# Mutations of a minibinder against a Bacteroidota CBS domain-containing protein

A tryptophan, set in a helix among charged residues and a phenylalanine, marked the site on the target, a CBS domain-containing protein from Bacteroidota. All structures and binding outcomes below were computed, and none was measured.

Target sequence: MNLLAPVSSIMAKNLITISPEDSIKKVENLFKQHAIHHLPVELDGKFVGIVSKSDYLYFKRGFNEINIEDKWDLFRLKSHNVKEIMTKKIAIMAPDEKINVAIEIFKENLFHAIPIVEKERLVGIVTTMDIIKHLSEDKEIYKSYKK

Starting 92-residue minibinder: SEVDALLDEIDGQLAAGARLRAASEAAAAEPHASLRADVRRVLRSDTARVRIDEENGNRRISLTYTAPQGDRFLLIFERDPDGRETADVEEL

Computed backbone of the complex, before any changes:
């Protein structure tokens, strides 16, 4: 992996996004339907925040763990929306910034995803898992050499 | 305010509802406060309608509410003549 390459070379581009006015029920459905841990939030084509799976699980603290169809829990999921749990203060990067900068941001922070933003628009996301996956794909040289 | 007065009136029903939920999740912190906050935001909503019925010593407070995405709910708070308090919610 070339750590001086731009983050746009490794970023995910086909994003599932939500809006601030979406219900937390929609957040639950998306996390159950997809193998994702972050939902970027857009309003009028602009990036405005992110909802992590941890944010969603924290919102669910105190839900009925025995009766998962509890009517009060469903009411809560449908009556609260994304803007109430989203994180607004998050590190972002431009697409031409380098992968080694993303690594430094991950090293210094508890977040595992960095939105890639150009002119206020979300153009991608880079996760710690994306970096790990690209590193593992570069191991073919080591595997062949070790044989 | 009228919202605070209504919340105070149904506080026993909110606590009863929260105890039923807490019994299924023993570690839940302040479930009554969370439910009270949810009902406060319903009462502050432009879509909430309050109906109060009293018959044979039974007092029933019904809230109809439309959530921002259009889902409709009926919240029911009752106190019977023996002082038994209940809270329920139904999606319409």
């Amino acid at each position: 992996m070339n750590l001086l390459a731009p983050v746009s070379s490794i970023m995910a581009k086909n994003l599932i996004t939500i809006s601030p006015e979406d219900s937390i029920k929609k957040v639950e459905n998306l996390f159950k339907q997809h193998a994702i841990h972050h939902l970027p939030v857009e309003l009028d084509g602009k990036f405005v925040g992110i909802v992590s799976k941890s944010d969603y699980l924290y919102f669910k603290r105190g839900f009925n763990e025995i009766n998962i169809e509890d009517k009060w829990d469903l009411f809560r999921l449908k009556s609260h929306n994304v803007k109430e749990i989203m994180t607004k203060k998050i590190a972002i990067m431009a697409p031409d910034e380098k992968i080694n900068v993303a690594i430094e941001i991950f090293k210094e922070n508890l977040f595992h995803a960095i939105p890639i933003v150009e002119k206020e628009r979300l153009v991608g996301i880079v996760t710690t898992m994306d970096i790990i996956k690209h590193l593992s794909e570069d191991k073919e040289i080591y595997k062949s050499y070790k044989k | 305010s009228e919202v605070d007065a209504l919340l105070d009136e149904i506080d026993g029903q909110l606590a009863a509802g929260a105890r039923l939920r807490a019994a299924s999740e023993a570690a839940a912190a302040e479930p009554h406060a969370s439910l009270r906050a949810d009902v406060r935001r319903v009462l502050r909503s432009d879509t909430a309608r309050v109906r109060i019925d009293e018959e044979n010593g039974n007092r029933r407070i019904s809230l109809t509410y439309t959530a921002p995405q259009g889902d409709r709910f009926l919240l029911i708070f009752e106190r019977d003549p023996d002082g038994r308090e209940t809270a329920d919610v139904e999606e319409l």

In the starting model, two helices and three strands of the binder met that tryptophan, target W72, and its neighbors F75, R76 and K78. Each variant was made from the best design so far and compared with it.

## A23G

Against the starting design, A23G was predicted to win on binding, and it was carried forward. Neither alanine nor glycine at this loop position held a stable contact, but binder R21 and S34 both came to rest against target F63. Glycine's greater backbone freedom may have let the flanking helices settle toward that ring.

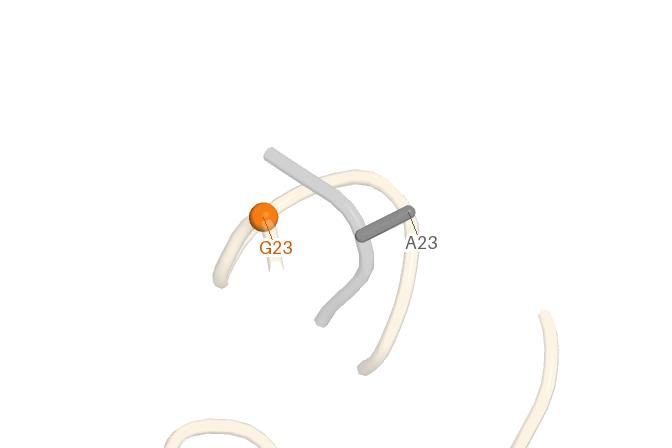
A23G is shown with the old side chain in gray and the new residue in orange, with no target residue (blue in the close-ups) near enough to be drawn. These views use one predicted model apiece and draw its polar contacts as dashes; the description keeps to bonds found in a majority of the models.

## S34I

S34I improved predicted binding and was kept. Serine in helix 2 had touched only target F63, whereas isoleucine also reached R61 and R76, and binder V39 gained contact with target W72. The branched hydrocarbon probably suited a surface formed by an aromatic ring and the aliphatic stems of two arginines.

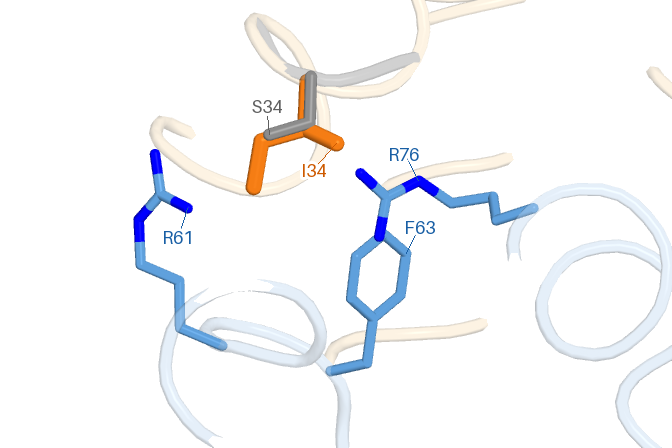
S34I is shown with target R61, F63 and R76.

## P68V

With P68V, the modelled interaction was essentially undisturbed, so proline stayed. The loop proline had rested on target S79 and N81, while valine only grazed target E21 and N81. Packing also lapsed between binder R21 and target D70, and between binder V39 and target W72, without evident cost.

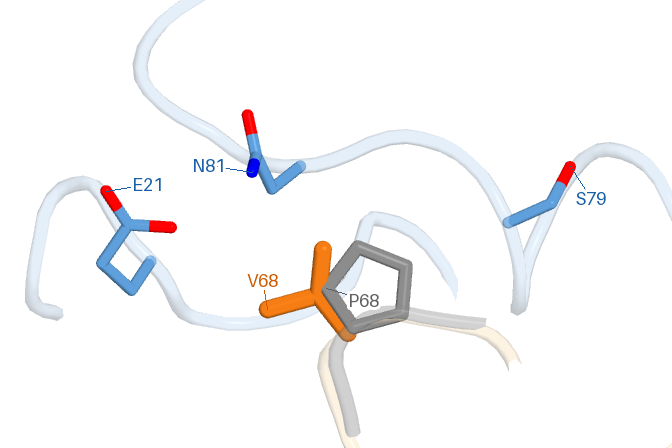
P68V is shown with target E21, S79 and N81.

## F73Y

The model suggested that F73Y left affinity about where it was, and the mutation was not kept. In strand 3, phenylalanine had contacted target F75 and K78, and tyrosine retained only F75. Binder D71 lost its salt bridge to target K78, although new contacts, including binder E90 with target K71, may have compensated.

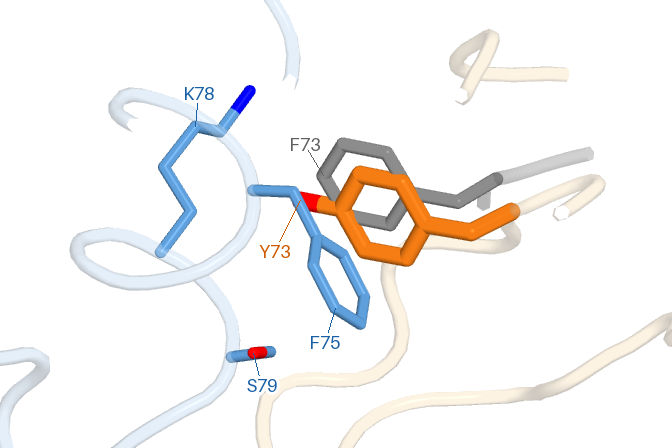
F73Y is shown with target F75, K78 and S79.

## F77R

The predicted effect of F77R was strongly unfavorable, and it was discarded. The strand 3 phenylalanine had lain against target W72, but arginine found no lasting partner. Binder R21 also lost target F63 and its salt bridge to D70. A new salt bridge from binder D88 to target K71 apparently could not replace the missing contacts.

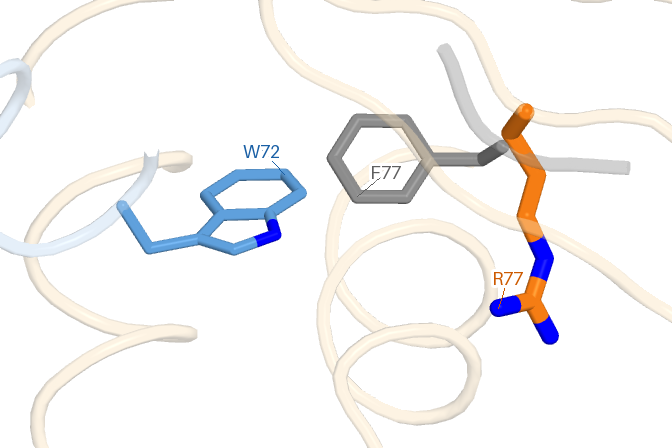
F77R is shown with target W72.

## F77Y

The F77Y variant was computed to be detrimental, though less so than F77R, and phenylalanine stayed. Tyrosine also failed to hold target W72, and binder R21 and V39 lost that tryptophan too. Since tyrosine adds only a hydroxyl, the two variants together suggested that this position tolerated polar groups poorly, even on an aromatic ring.

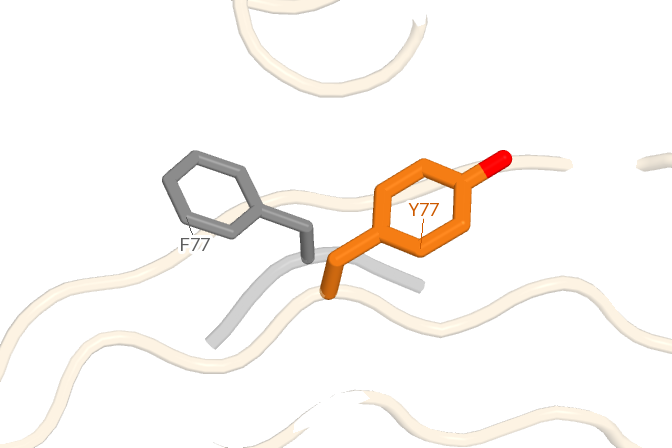
F77Y is shown with the old binder laid onto the new pose and no target residue near enough to be drawn.

## G23N

Against the best design so far, G23N was predicted to tie on binding, and glycine was retained. Glycine had by now been brushing target N64, and asparagine brushed I66 instead. Both residues adopt backbone conformations that are less accessible to alanine, which might explain why either served in this loop.

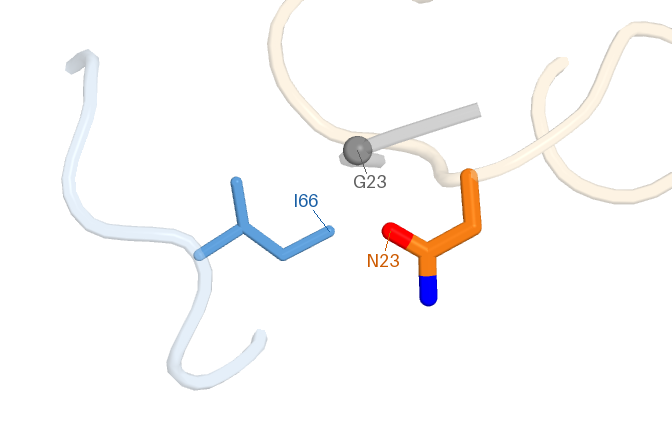
G23N is shown with target I66, with the old binder laid onto the new pose.

## L75K

L75K greatly weakened predicted binding and was rejected. Leucine in strand 3 had spanned target W72 and F75. The lysine variant could not be placed reliably on the target, so its contacts were unknown. Burying a charge against two aromatic rings was the likely difficulty.

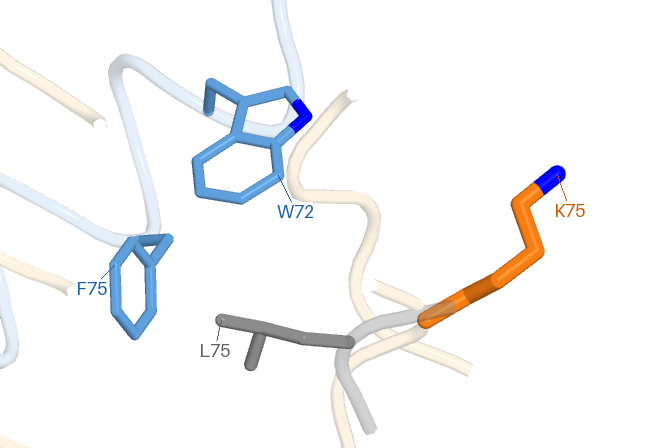
L75K is shown with target W72 and F75, with the variant laid onto the earlier design's pose.

## E30L

After E30L, the computed interaction was about as strong as before, and glutamate stayed. This helix 2 glutamate had both packed and formed a salt bridge with target R61. Leucine gave up the charge pair but touched target R61 and G62, perhaps an even exchange.

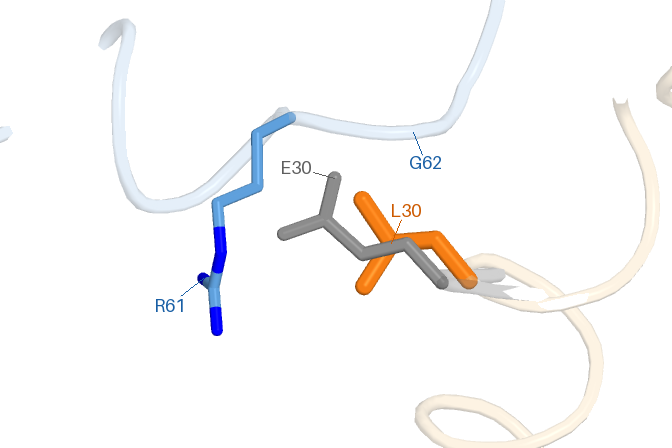
E30L is shown with target R61 and G62.

## R41K

According to the model, R41K left affinity largely unchanged, and it was not adopted. Like arginine, lysine in helix 2 formed a hydrogen bond to the backbone of target S79 and a salt bridge to E84. Packing on target H80 became a hydrogen bond. Either long, positive side chain seemed to suit this polar patch.

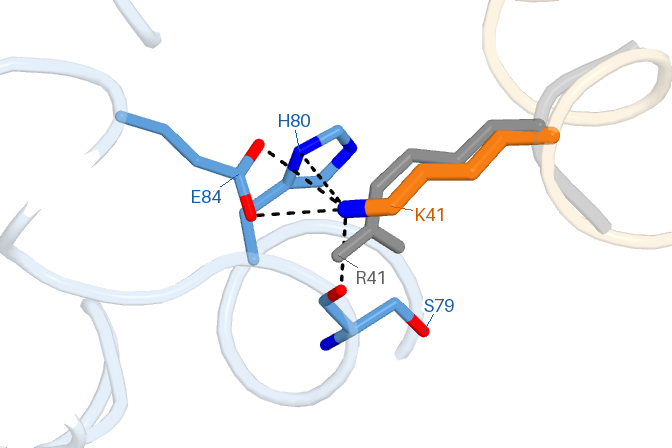
R41K is shown with target S79, H80 and E84.

## V89D

V89D had a strongly unfavorable effect on predicted binding and was dropped. From strand 4, valine had nestled against target K71, W72 and F75. No dependable binding geometry emerged for aspartate. The cost of stripping water from a carboxylate beside the two rings presumably outweighed any attraction to target K71.

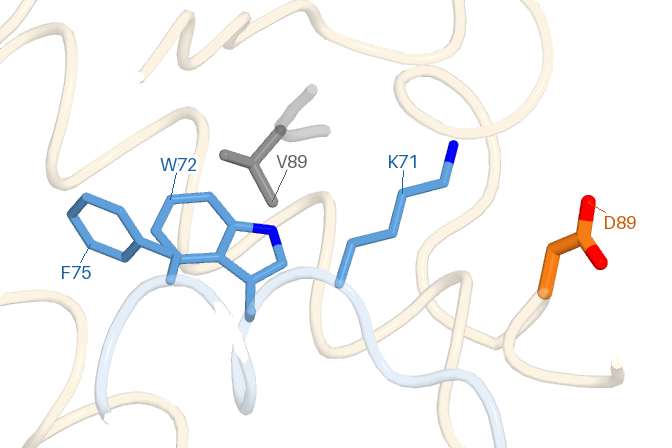
V89D is shown with target K71, W72 and F75, with the variant laid onto the earlier design's pose.

## R41Y

The R41Y variant was predicted to be detrimental, so arginine remained. Tyrosine only skimmed target S79, giving up arginine's backbone hydrogen bond there, its packing on H80 and its salt bridge to E84. Binder A67 also lost target S79. Alongside the tolerated lysine, this pointed to a need for positive charge and flexible reach.

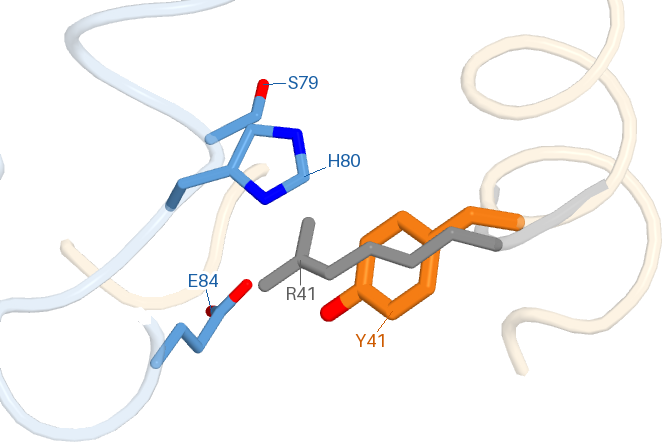
R41Y is shown with target S79, H80 and E84.

## D71S

D71S was expected to bind about as well as the best design so far and was not carried forward. Aspartate in strand 3 had lain against target K78 and formed a salt bridge with it, whereas serine scarcely reached it. That pair apparently contributed little, as is common for salt bridges open to water.

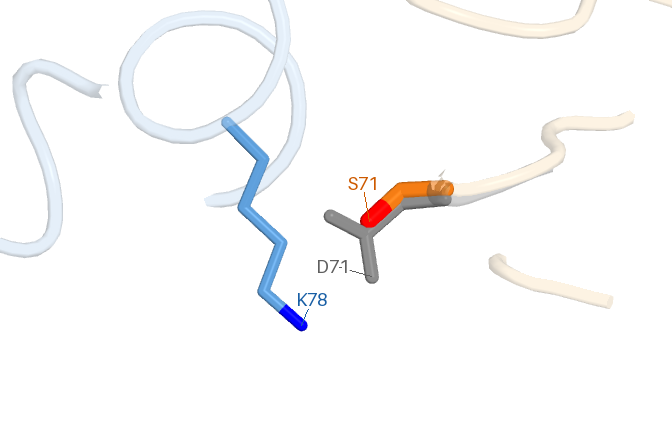
D71S is shown with target K78.

## R21F

R21F had no clear effect on predicted binding, and arginine was kept. Both residues, in helix 1, contacted target F63 and W72. Phenylalanine lost the salt bridge to target D70 and the backbone hydrogen bond to N64, but reached I68. Extra nonpolar contact may have balanced the polar losses.

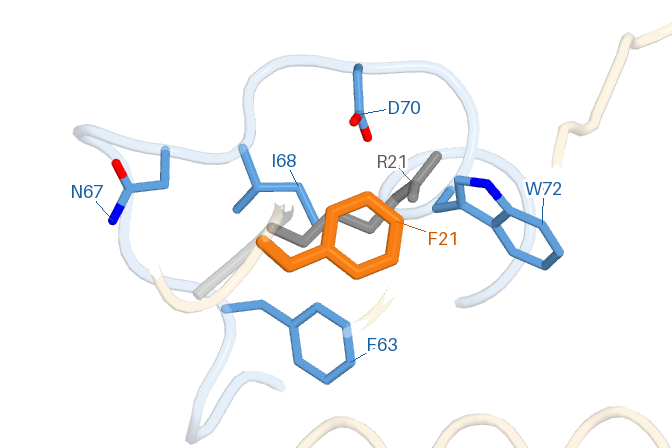
R21F is shown with target F63, N67, I68, D70 and W72.

## Q69K

Q69K neither reinforced nor undermined the modelled interaction, and it was set aside. The loop glutamine had formed a hydrogen bond to the backbone of target E21. Lysine made only glancing contact with target E21 and D22, forming no salt bridge despite their opposite charge.

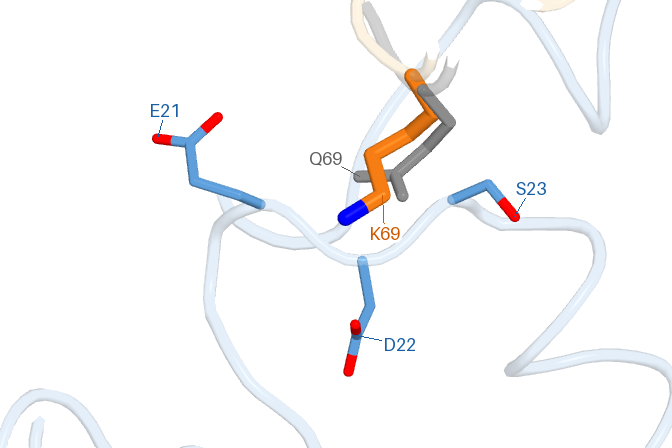
Q69K is shown with target E21, D22 and S23.

## P31L

The model suggested that P31L left affinity higher than before, and it joined A23G and S34I. Leucine touched target G62 and F63, just as proline had. Binder Q69 gained target S23, while binder I34 and L35 lost target F63 and binder V42 lost target F75. These contacts did not explain the gain. Leucine may have suited helix 2 better, since proline lacks a backbone amide hydrogen.

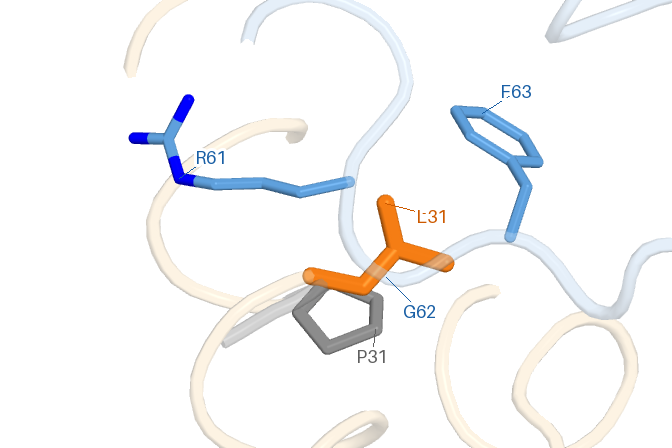
P31L is shown with target R61, G62 and F63.

## E30D

The predicted effect of E30D was neutral, and glutamate was retained. The shorter aspartate lost both the packing and the salt bridge with target R61. Hydrogen bonds appeared between the backbones of binder G23 and target G62, and between binder D38 and target W72. As with E30L, the charge pair seemed dispensable.

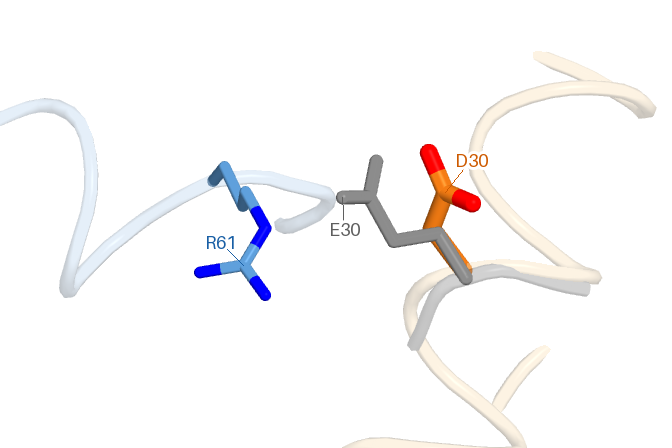
E30D is shown with target R61.

## F73W

The F73W variant was computed to be inconsequential for binding and was not kept. Tryptophan preserved the contacts with target F75 and K78 and added L74, while binder V42 regained target F75. Together with F73Y, this suggested room for different aromatic rings but no reward for extra size.

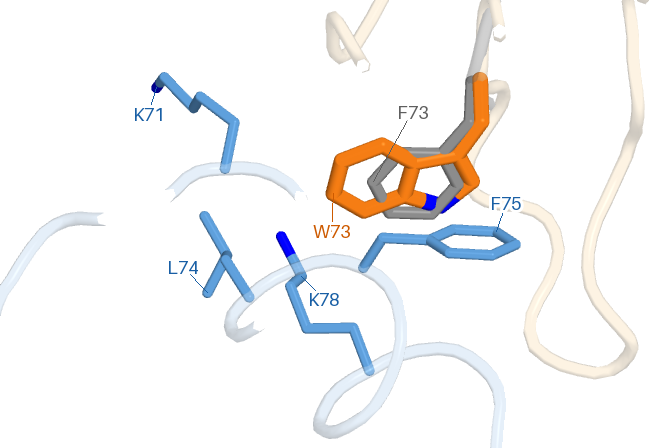
F73W is shown with target K71, L74, F75 and K78.

## L75F

Against the best design so far, L75F was predicted to tie, and leucine stayed. The new phenylalanine contacted target W72 and F75, as leucine had. Binder D38 gained contact with both rings, while binder V89 lost target F75. Given the result for lysine, nonpolar character appeared to matter more here than exact shape.

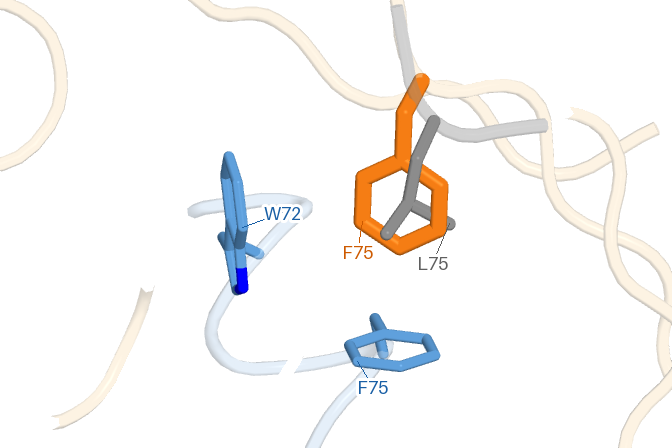
Binder mutation L75F is shown with target W72 and F75.

## The final design and what the target favored

The best design overall carried A23G, P31L and S34I. It was predicted to bind far better than the starting design, and its interface was modelled with confidence.

Final sequence: SEVDALLDEIDGQLAAGARLRAGSEAAAAELHAILRADVRRVLRSDTARVRIDEENGNRRISLTYTAPQGDRFLLIFERDPDGRETADVEEL

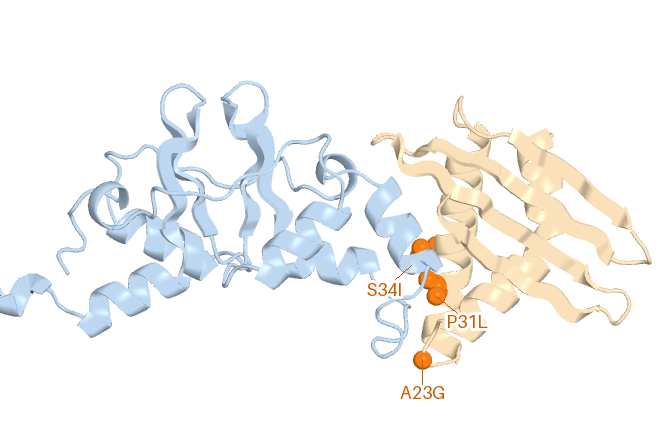
The whole final complex is shown with the target in pale blue, the binder in pale orange and the side chains that differ from the start as orange spheres.

Above all, the predictions favored a nonpolar surface around target W72 and F75, supplied by binder L75, F77 and V89 and bordered by L35, V39, Y65, F73 and A87. Binder position 75 accepted leucine or phenylalanine, and position 73 accepted all three aromatic residues tried. Near target R61 to F63, the predictions favored hydrophobic side chains on binder helix 2, with leucine at 31 and isoleucine at 34, and glycine over alanine at loop position 23.

Among the polar contacts tested, the clearest preference was for arginine or lysine at binder position 41, facing target S79, H80 and E84. The salt bridges from binder positions 21, 30 and 71 could each be given up at little predicted cost. The changes to avoid were a charge at binder position 75, 77 or 89, even a hydroxyl on the ring at 77, and tyrosine in place of the positive side chain at 41.